Changing a nanobody against a RodZ-like domain

The target is the cytoskeleton protein RodZ-like C-terminal domain-containing protein from Pseudoroseomonas.

Target sequence, possibly one domain of the protein: MAPGTITPAPAAPAPPPLAPSGAAESPAGNGQAIVLRASQDSWVQVRDSRSGRVVFSRVLRPGETYDVPQAPNLVLTTGKAEALAIEVGGVPSPAMAEQVGVRRDIPLDAARLRDAQPGQLPTR

Starting nanobody sequence, with residues numbered sequentially: EVKLVESGGGLVQPGGSLRLSCAASGSTFILDVMGWYRQTPGKQRDLVADIIGDDDPDYGDSVKGRFTISRDNTKNTVYLQMNSLKPEDTAVYYCYGGKFSGNEYWGQGTQVTVSS

Computed backbone of the complex, before any changes:
Amino acid sequence: MAPGTITPAPAAPAPPPLAPSGAAESPAGNGQAIVLRASQDSWVQVRDSRSGRVVFSRVLRPGETYDVPQAPNLVLTTGKAEALAIEVGGVPSPAMAEQVGVRRDIPLDAARLRDAQPGQLPTR
Amino acid sequence: EVKLVESGGGLVQPGGSLRLSCAASGSTFILDVMGWYRQTPGKQRDLVADIIGDDDPDYGDSVKGRFTISRDNTKNTVYLQMNSLKPEDTAVYYCYGGKFSGNEYWGQGTQVTVSS
């Protein structure tokens, strides 16, 4: 035991996509799939809101995507909301319209994101 | 180069308190987010708490109400006050810091052990 003696790489992030998701082919019947797409550098954290387990945490670079796992209770926090699109079934959610800056704990719920009014983020 | 340096870990009895500190050295900029993660053997790293700026904290459910994160926003230093410690809080605690449009940094970790 000693303070500051372990220098691990960032722990167990969610698996990276196997291929750029801009080229990925999605099954036509999976309208529930949520993908985060960055247009600028955007710090992103996806975590299970009940346990606190972080399933993904890093800065997405322009053009990068992250395929959100299909699990309950996931929330998204971003440091630059205007740089990030949340796509449901390949369609950008209107909830992200006009959002800027820091947004915490956006529920990653496909139905709520798909059905949101422009600029109205779902709340926990 | 930016380095995060943790301090304040150690051995404590159940019900006790510890205060962790983490300072960024070598930085010419203020980190946008700082926080603490913890990891136990055989498990993945969990968020304990983070703070955006100096007034936007968030906590993992298992520590809410017992731990308090704070930060001096003119310095890249974050603190974690840990009260009512339980054996299940035993872990290596890692300091984390990041820029929203930039790099992320991790500390080397400090051991916290809660046992009678």

Every structure and binding outcome here comes from computation rather than experiment.

Mutant 1. Relative to the starting design, our first template, Tyr96Thr is predicted to bind about the same. Tyr96, in the binder's CDR3 loop, makes a hydrogen bond to target Trp43, while the much shorter threonine has no lasting contact with the target. That bond seems to contribute little, and the template keeps its tyrosine.

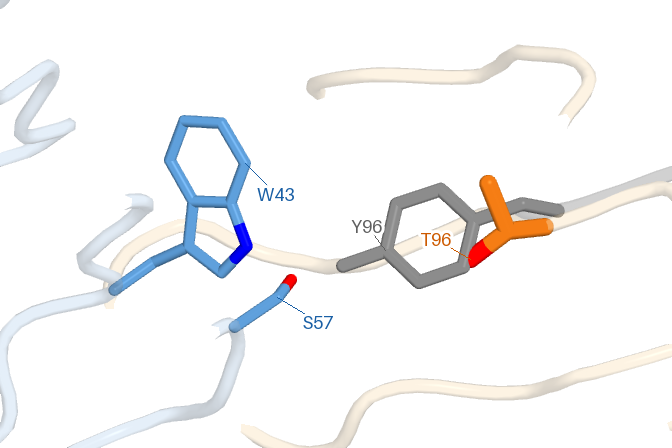
Tyr96Thr beside target Trp43 and Ser57, with the old side chain in gray, the new one in orange and target residues in blue. In every panel, a dashed line is a polar contact in that particular model; the description keeps to bonds found in a majority of the models.

Mutant 2. I'd call Ser101Ala roughly neutral for predicted binding. This CDR3 serine only grazes target Asp41 and Lys80, and alanine still grazes Asp41. The serine hydroxyl appears dispensable at this edge of the interface. The template stays as it is.

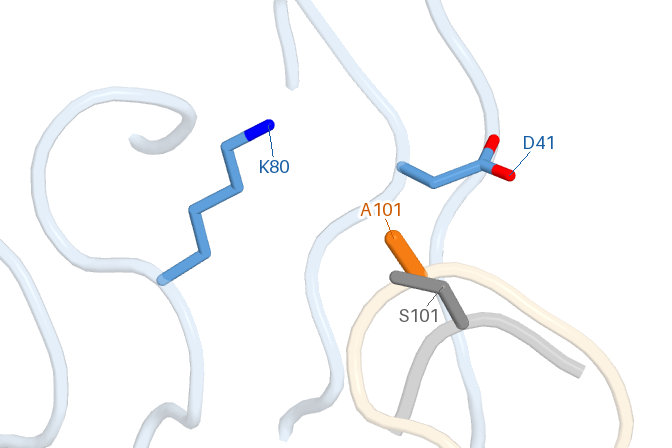
Ser101Ala with target Asp41 and Lys80.

Mutant 3. Ser101Gly, modelled against the target, shows a loss in affinity. Where serine brushes target Asp41 and Lys80, the glycine mutant cannot be placed reliably, so there are no new contacts to compare. Since alanine is tolerated, one possibility is that removing the side chain altogether leaves CDR3 too flexible. Ser101 stays.

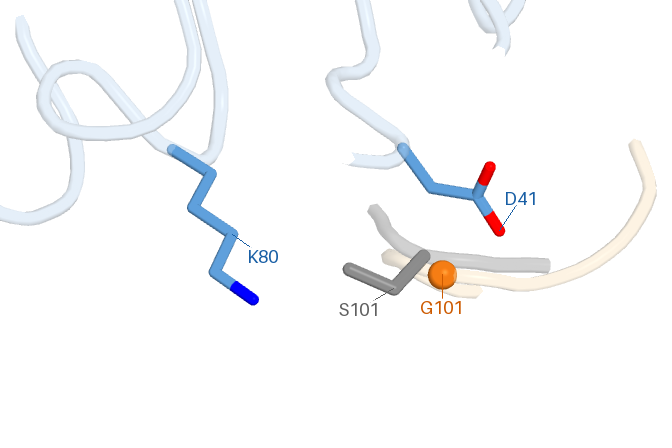
Ser101Gly laid onto the template's pose, with target Asp41 and Lys80.

Mutant 4. The binder is changed by Pro57Ile, with essentially no net effect on predicted binding. Pro57, in CDR2, lies just within reach of target Arg104, and isoleucine makes no consistent contact. Neither that light touch nor proline's rigid ring seems important, and the change is not carried forward.

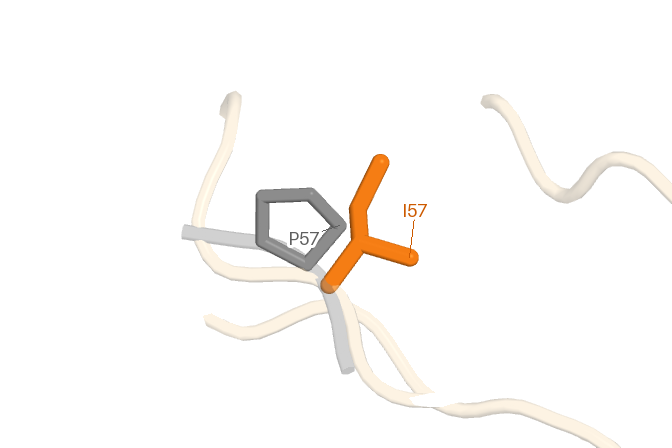
Pro57Ile, with no target residue near enough to draw.

Mutant 5. Against the target, Asp58Gly with Asn103Asp makes for a better predicted binder. In CDR2, Asp58 forms salt bridges with target Arg47 and Arg104, but also sits near the like charge of target Asp105. Glycine gives up both the attraction and the repulsion, and only skims Arg104. In CDR3, Asn103 grazes target Arg61, while Asp103 has no steady partner. The whole pose shifts: binder Asp46 now rests against target Gly52 and pairs with target Arg53, and binder Asp61 pairs with target Arg124. Hydrogen bonds are lost from binder Tyr37 to target Gln45, and from binder Tyr96 and the Phe100 backbone to target Trp43. Clearing position 58 may let the framework settle against the target, though this mutant cannot separate the two changes. Both enter the template.

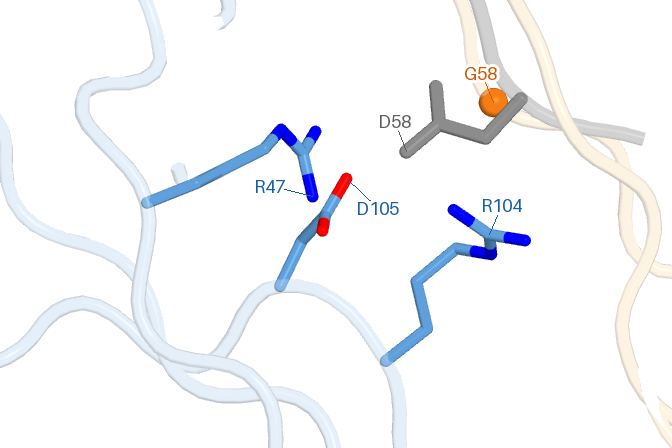
Asp58Gly with target Arg47, Arg104 and Asp105.

Mutant 6. Relative to the new template, Gly98Arg is predicted to bind better. Glycine at this CDR3 position has no lasting contact, whereas arginine lies against target Trp43. A tryptophan ring offers a broad surface that suits arginine's long chain and flat, positively charged tip, so the added packing is a plausible source of the gain. Arg98 joins the template.

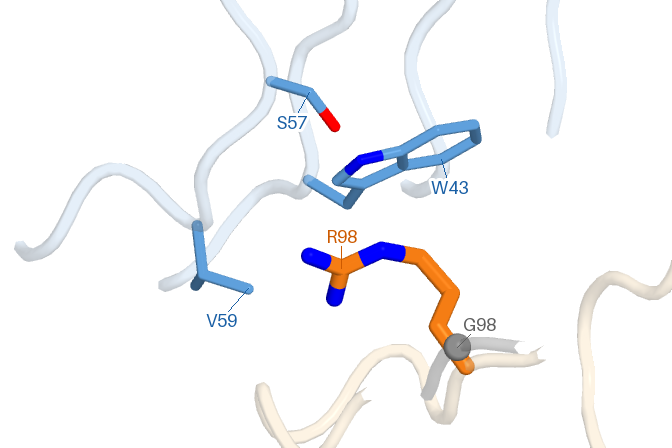
Gly98Arg with target Trp43, Ser57 and Val59.

Mutant 7. I'd call Ile51Thr a loser for predicted binding. Either residue at this CDR2 position only brushes target Arg104, and the differences appear elsewhere. Binder Ile52 gains contact with target Trp43 and binder Asp55 with target Val102, but binder Asp56 loses its salt bridge to Arg104 and binder Asp61 no longer leans on target Arg50. Isoleucine may support the loop from within in a way that the smaller, polar threonine cannot. Ile51 stays.

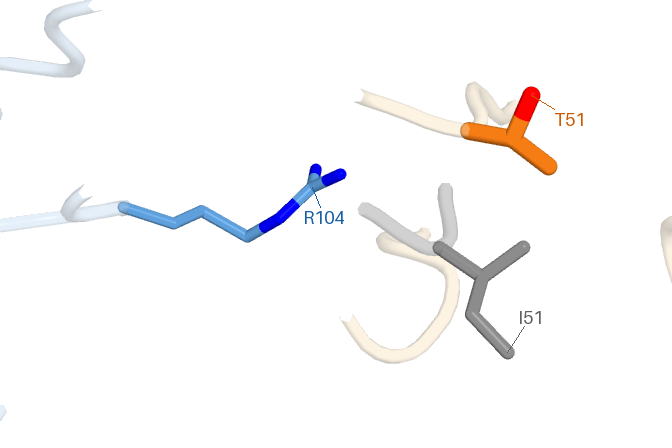
Ile51Thr with target Arg104.

Mutant 8. Gly58Glu with Arg98Val, modelled against the target, shows a large loss in affinity. Glu58 reaches further than glycine, forming a salt bridge with target Arg47 and pressing on target Arg104, but it brings negative charge close to target Asp105. Val98, like arginine, sits against target Trp43. Binder Tyr37 regains its bond to target Gln45, and binder Glu104 picks up target Arg58 and Val59. Meanwhile, binder Asp46 leaves target Gly52, and binder Asp61 leaves target Arg50 and Arg124. This looks like a partial reversal of the earlier shift in pose, although either change could be responsible. Neither is kept.

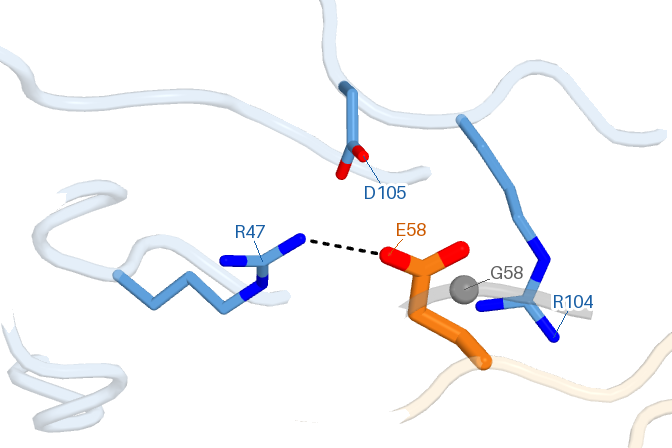
Gly58Glu with target Arg47, Arg104 and Asp105.

Mutant 9. The binder is changed by Asp56Thr, and predicted binding improves. Asp56, in CDR2, holds target Arg104 through a backbone hydrogen bond and a salt bridge. Threonine keeps the backbone bond and replaces the charge pairing with packing. Elsewhere, binder Leu47 settles onto target Gly52, binder Asp50 gains a hydrogen bond to target Gln45, and the backbones of binder Asp61 and target Ser49 bond to each other. A neutral side chain is cheaper to take out of water than a charged one, which may allow a closer fit here. Thr56 goes into the template.

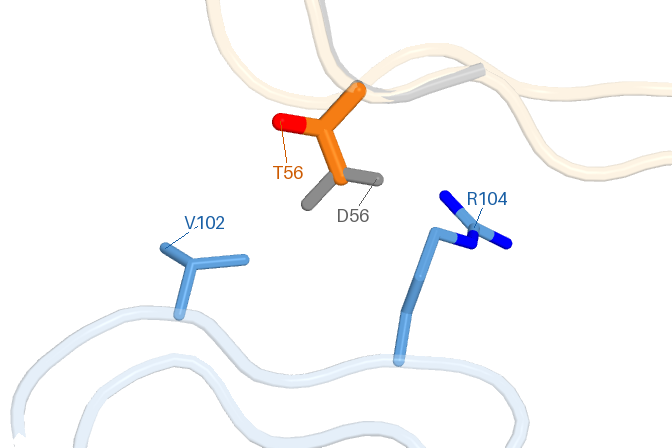
Asp56Thr with target Val102 and Arg104, the old binder laid onto the new pose.

Mutant 10. Against the target, Gly58Ala makes for a far worse predicted binder. Glycine only skims target Arg104 and Asp105, while alanine's methyl group presses on Arg104. That contact alone doesn't explain so large a drop. There may be too little room for a side chain, or the loop may need a backbone shape that glycine adopts more easily. Because alanine is uncharged, glycine's advantage seems to go beyond avoiding repulsion from Asp105. Gly58 stays.

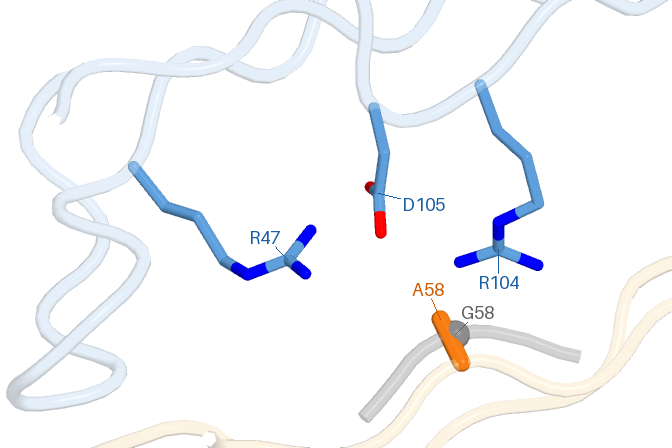
Gly58Ala with target Arg47, Arg104 and Asp105.

Mutant 11. Relative to the template, Tyr96Ile is predicted to bind worse. In the current pose, Tyr96 just reaches target Ser57. Isoleucine has no steady contact, although binder Arg98 gains a hydrogen bond to Ser57. These contacts offer no clear reason for the loss, and the similarly branched threonine is tolerated in the starting design. The template keeps Tyr96.

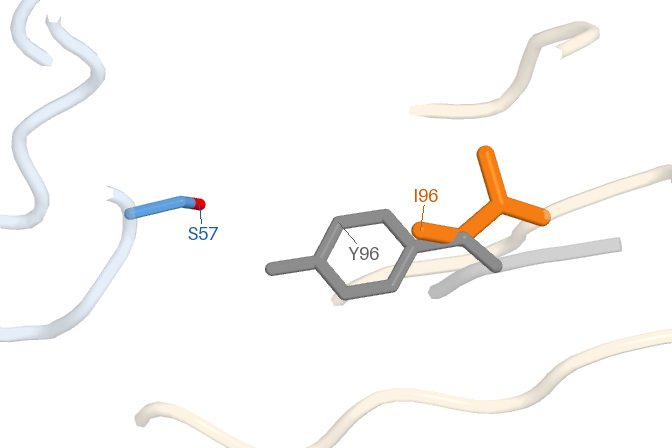
Tyr96Ile with target Ser57.

Mutant 12. I'd call Tyr59Phe with Gly102Pro a heavy loser for predicted binding. In CDR2, Phe59 retains tyrosine's backbone hydrogen bond to target Arg47, and in CDR3, Pro102 grazes target Val59 just as glycine does. The contacts therefore leave the result unexplained. Proline could restrict the shape of CDR3, or the tyrosine hydroxyl could matter within the binder, but neither change is tested alone. Both are dropped.

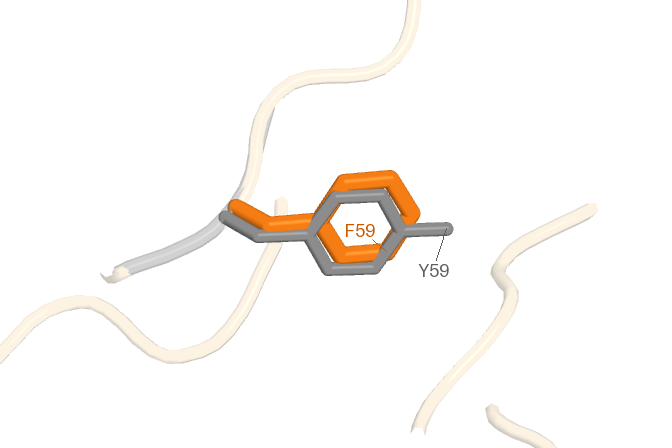
Tyr59Phe, with no target residue near enough to draw.

Mutant 13. Tyr96Lys, modelled against the target, shows about the same affinity. Lysine brushes target Ser57 much as tyrosine does. With threonine and lysine each tolerated in their own templates, position 96 does not seem to need an aromatic ring, though isoleucine shows that some replacements carry a cost. The template is unchanged.

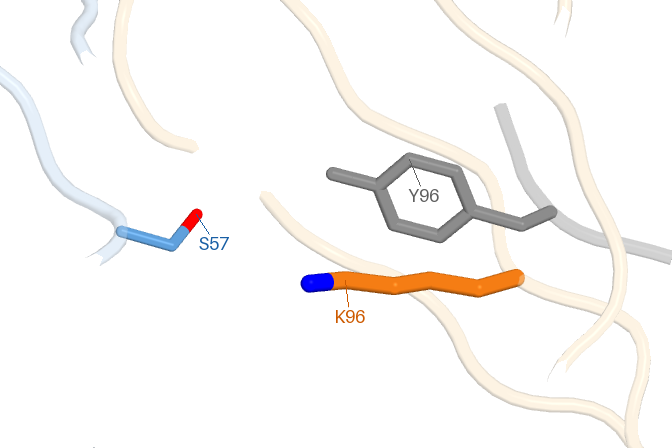
Tyr96Lys with target Ser57.

Mutant 14. The binder is changed by Phe100Tyr, and predicted binding suffers. Phe100, in CDR3, nestles against target Trp43, Gly79 and Val102. Tyrosine stays on Trp43 and Gly79 but loses Val102. The patch is largely nonpolar, so the added hydroxyl probably fits poorly and nudges the ring away from the valine. Phe100 stays.

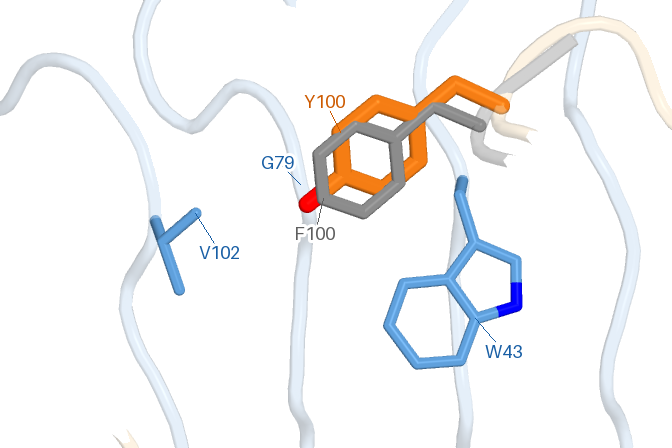
Phe100Tyr with target Trp43, Gly79 and Val102.

Mutant 15. Against the target, Asp50Trp with Arg98Met makes for a far worse predicted binder. In the template, CDR2's Asp50 makes a hydrogen bond to target Gln45 and a salt bridge with target Arg104, while binder Arg98 rests on target Trp43. The mutant has no trustworthy pose, so its contacts are unknown. A bulky tryptophan could well disrupt the polar site around position 50, but methionine may share the blame. Neither change is kept.

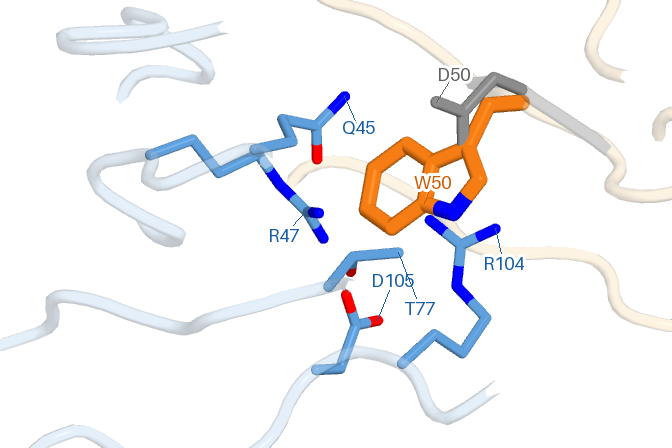
Asp50Trp laid onto the template's pose, with target Gln45, Arg47, Thr77, Arg104 and Asp105.

Mutant 16. Relative to the template, Thr56Asp with Gly58Asp is expected to bind far worse. Both changes restore starting residues. Asp56 trades threonine's packing for a salt bridge with target Arg104, and Asp58 replaces glycine's light touch with salt bridges to target Arg47 and Arg124, again close to target Asp105. Binder Asp50 gains a backbone hydrogen bond to Arg104 but loses its bond to target Gln45, and binder Asp61 loses its backbone pairing with target Ser49. The added salt bridges apparently cannot make up for a poorer fit and the nearby like charge. The template stands.

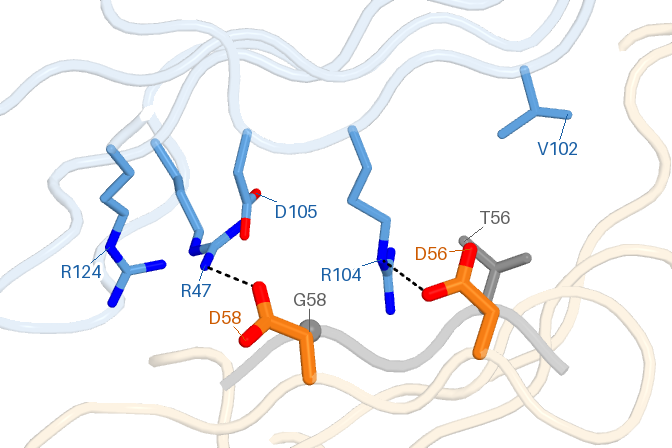
Thr56Asp and Gly58Asp with target Arg47, Val102, Arg104, Asp105 and Arg124.

The best design overall is mutant 9, which carries Asp56Thr, Asp58Gly, Gly98Arg and Asn103Asp. It is predicted to bind far better than the starting nanobody, and its interface is modelled with confidence.

Final sequence: EVKLVESGGGLVQPGGSLRLSCAASGSTFILDVMGWYRQTPGKQRDLVADIIGDDTPGYGDSVKGRFTISRDNTKNTVYLQMNSLKPEDTAVYYCYGRKFSGDEYWGQGTQVTVSS

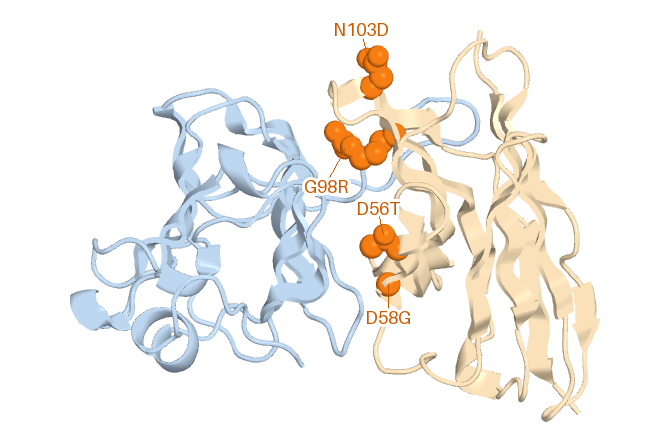
The final complex, with the target in pale blue, the binder in pale orange and side chains that differ from the start as orange spheres.

So what does this target want from a binder? The predictions favor covering the nonpolar patch formed by target Trp43, Gly79 and Val102. Binder Phe100 spans it and does better than tyrosine, while binder Arg98 adds packing on Trp43 that glycine cannot supply. Binder Val33 and Ile52 also rest on this patch, although neither is varied here.

Around target Arg47, Arg104 and Asp105, the predictions favor a compact CDR2 with selectively placed charge. In the binder, that means an acidic Asp50 reaching target Gln45 and Arg104, a neutral Thr56 against Arg104, and glycine at 58, with Ile51 retained and Tyr59 making a backbone hydrogen bond to Arg47. The framework carries much of the remaining interface. Binder Tyr37, Gln44, Asp46 and Leu47 line the target loop from Ser51 to Val54, with Asp46 pairing with target Arg53, while binder Asp61 meets target Ser49, Arg50 and Arg124. These framework roles come from the modelled pose alone, and the value of binder Asp103 is never isolated.

The predictions disfavor every mutant that puts a side chain back at binder position 58, along with threonine at 51, isoleucine at 96, tyrosine at 100 and glycine at 101. They also go strongly against Tyr59Phe with Gly102Pro, and Asp50Trp with Arg98Met. Although this target surface is rich in arginine, extra acidic residues do not reliably improve predicted binding, and close fit appears to matter more than another salt bridge.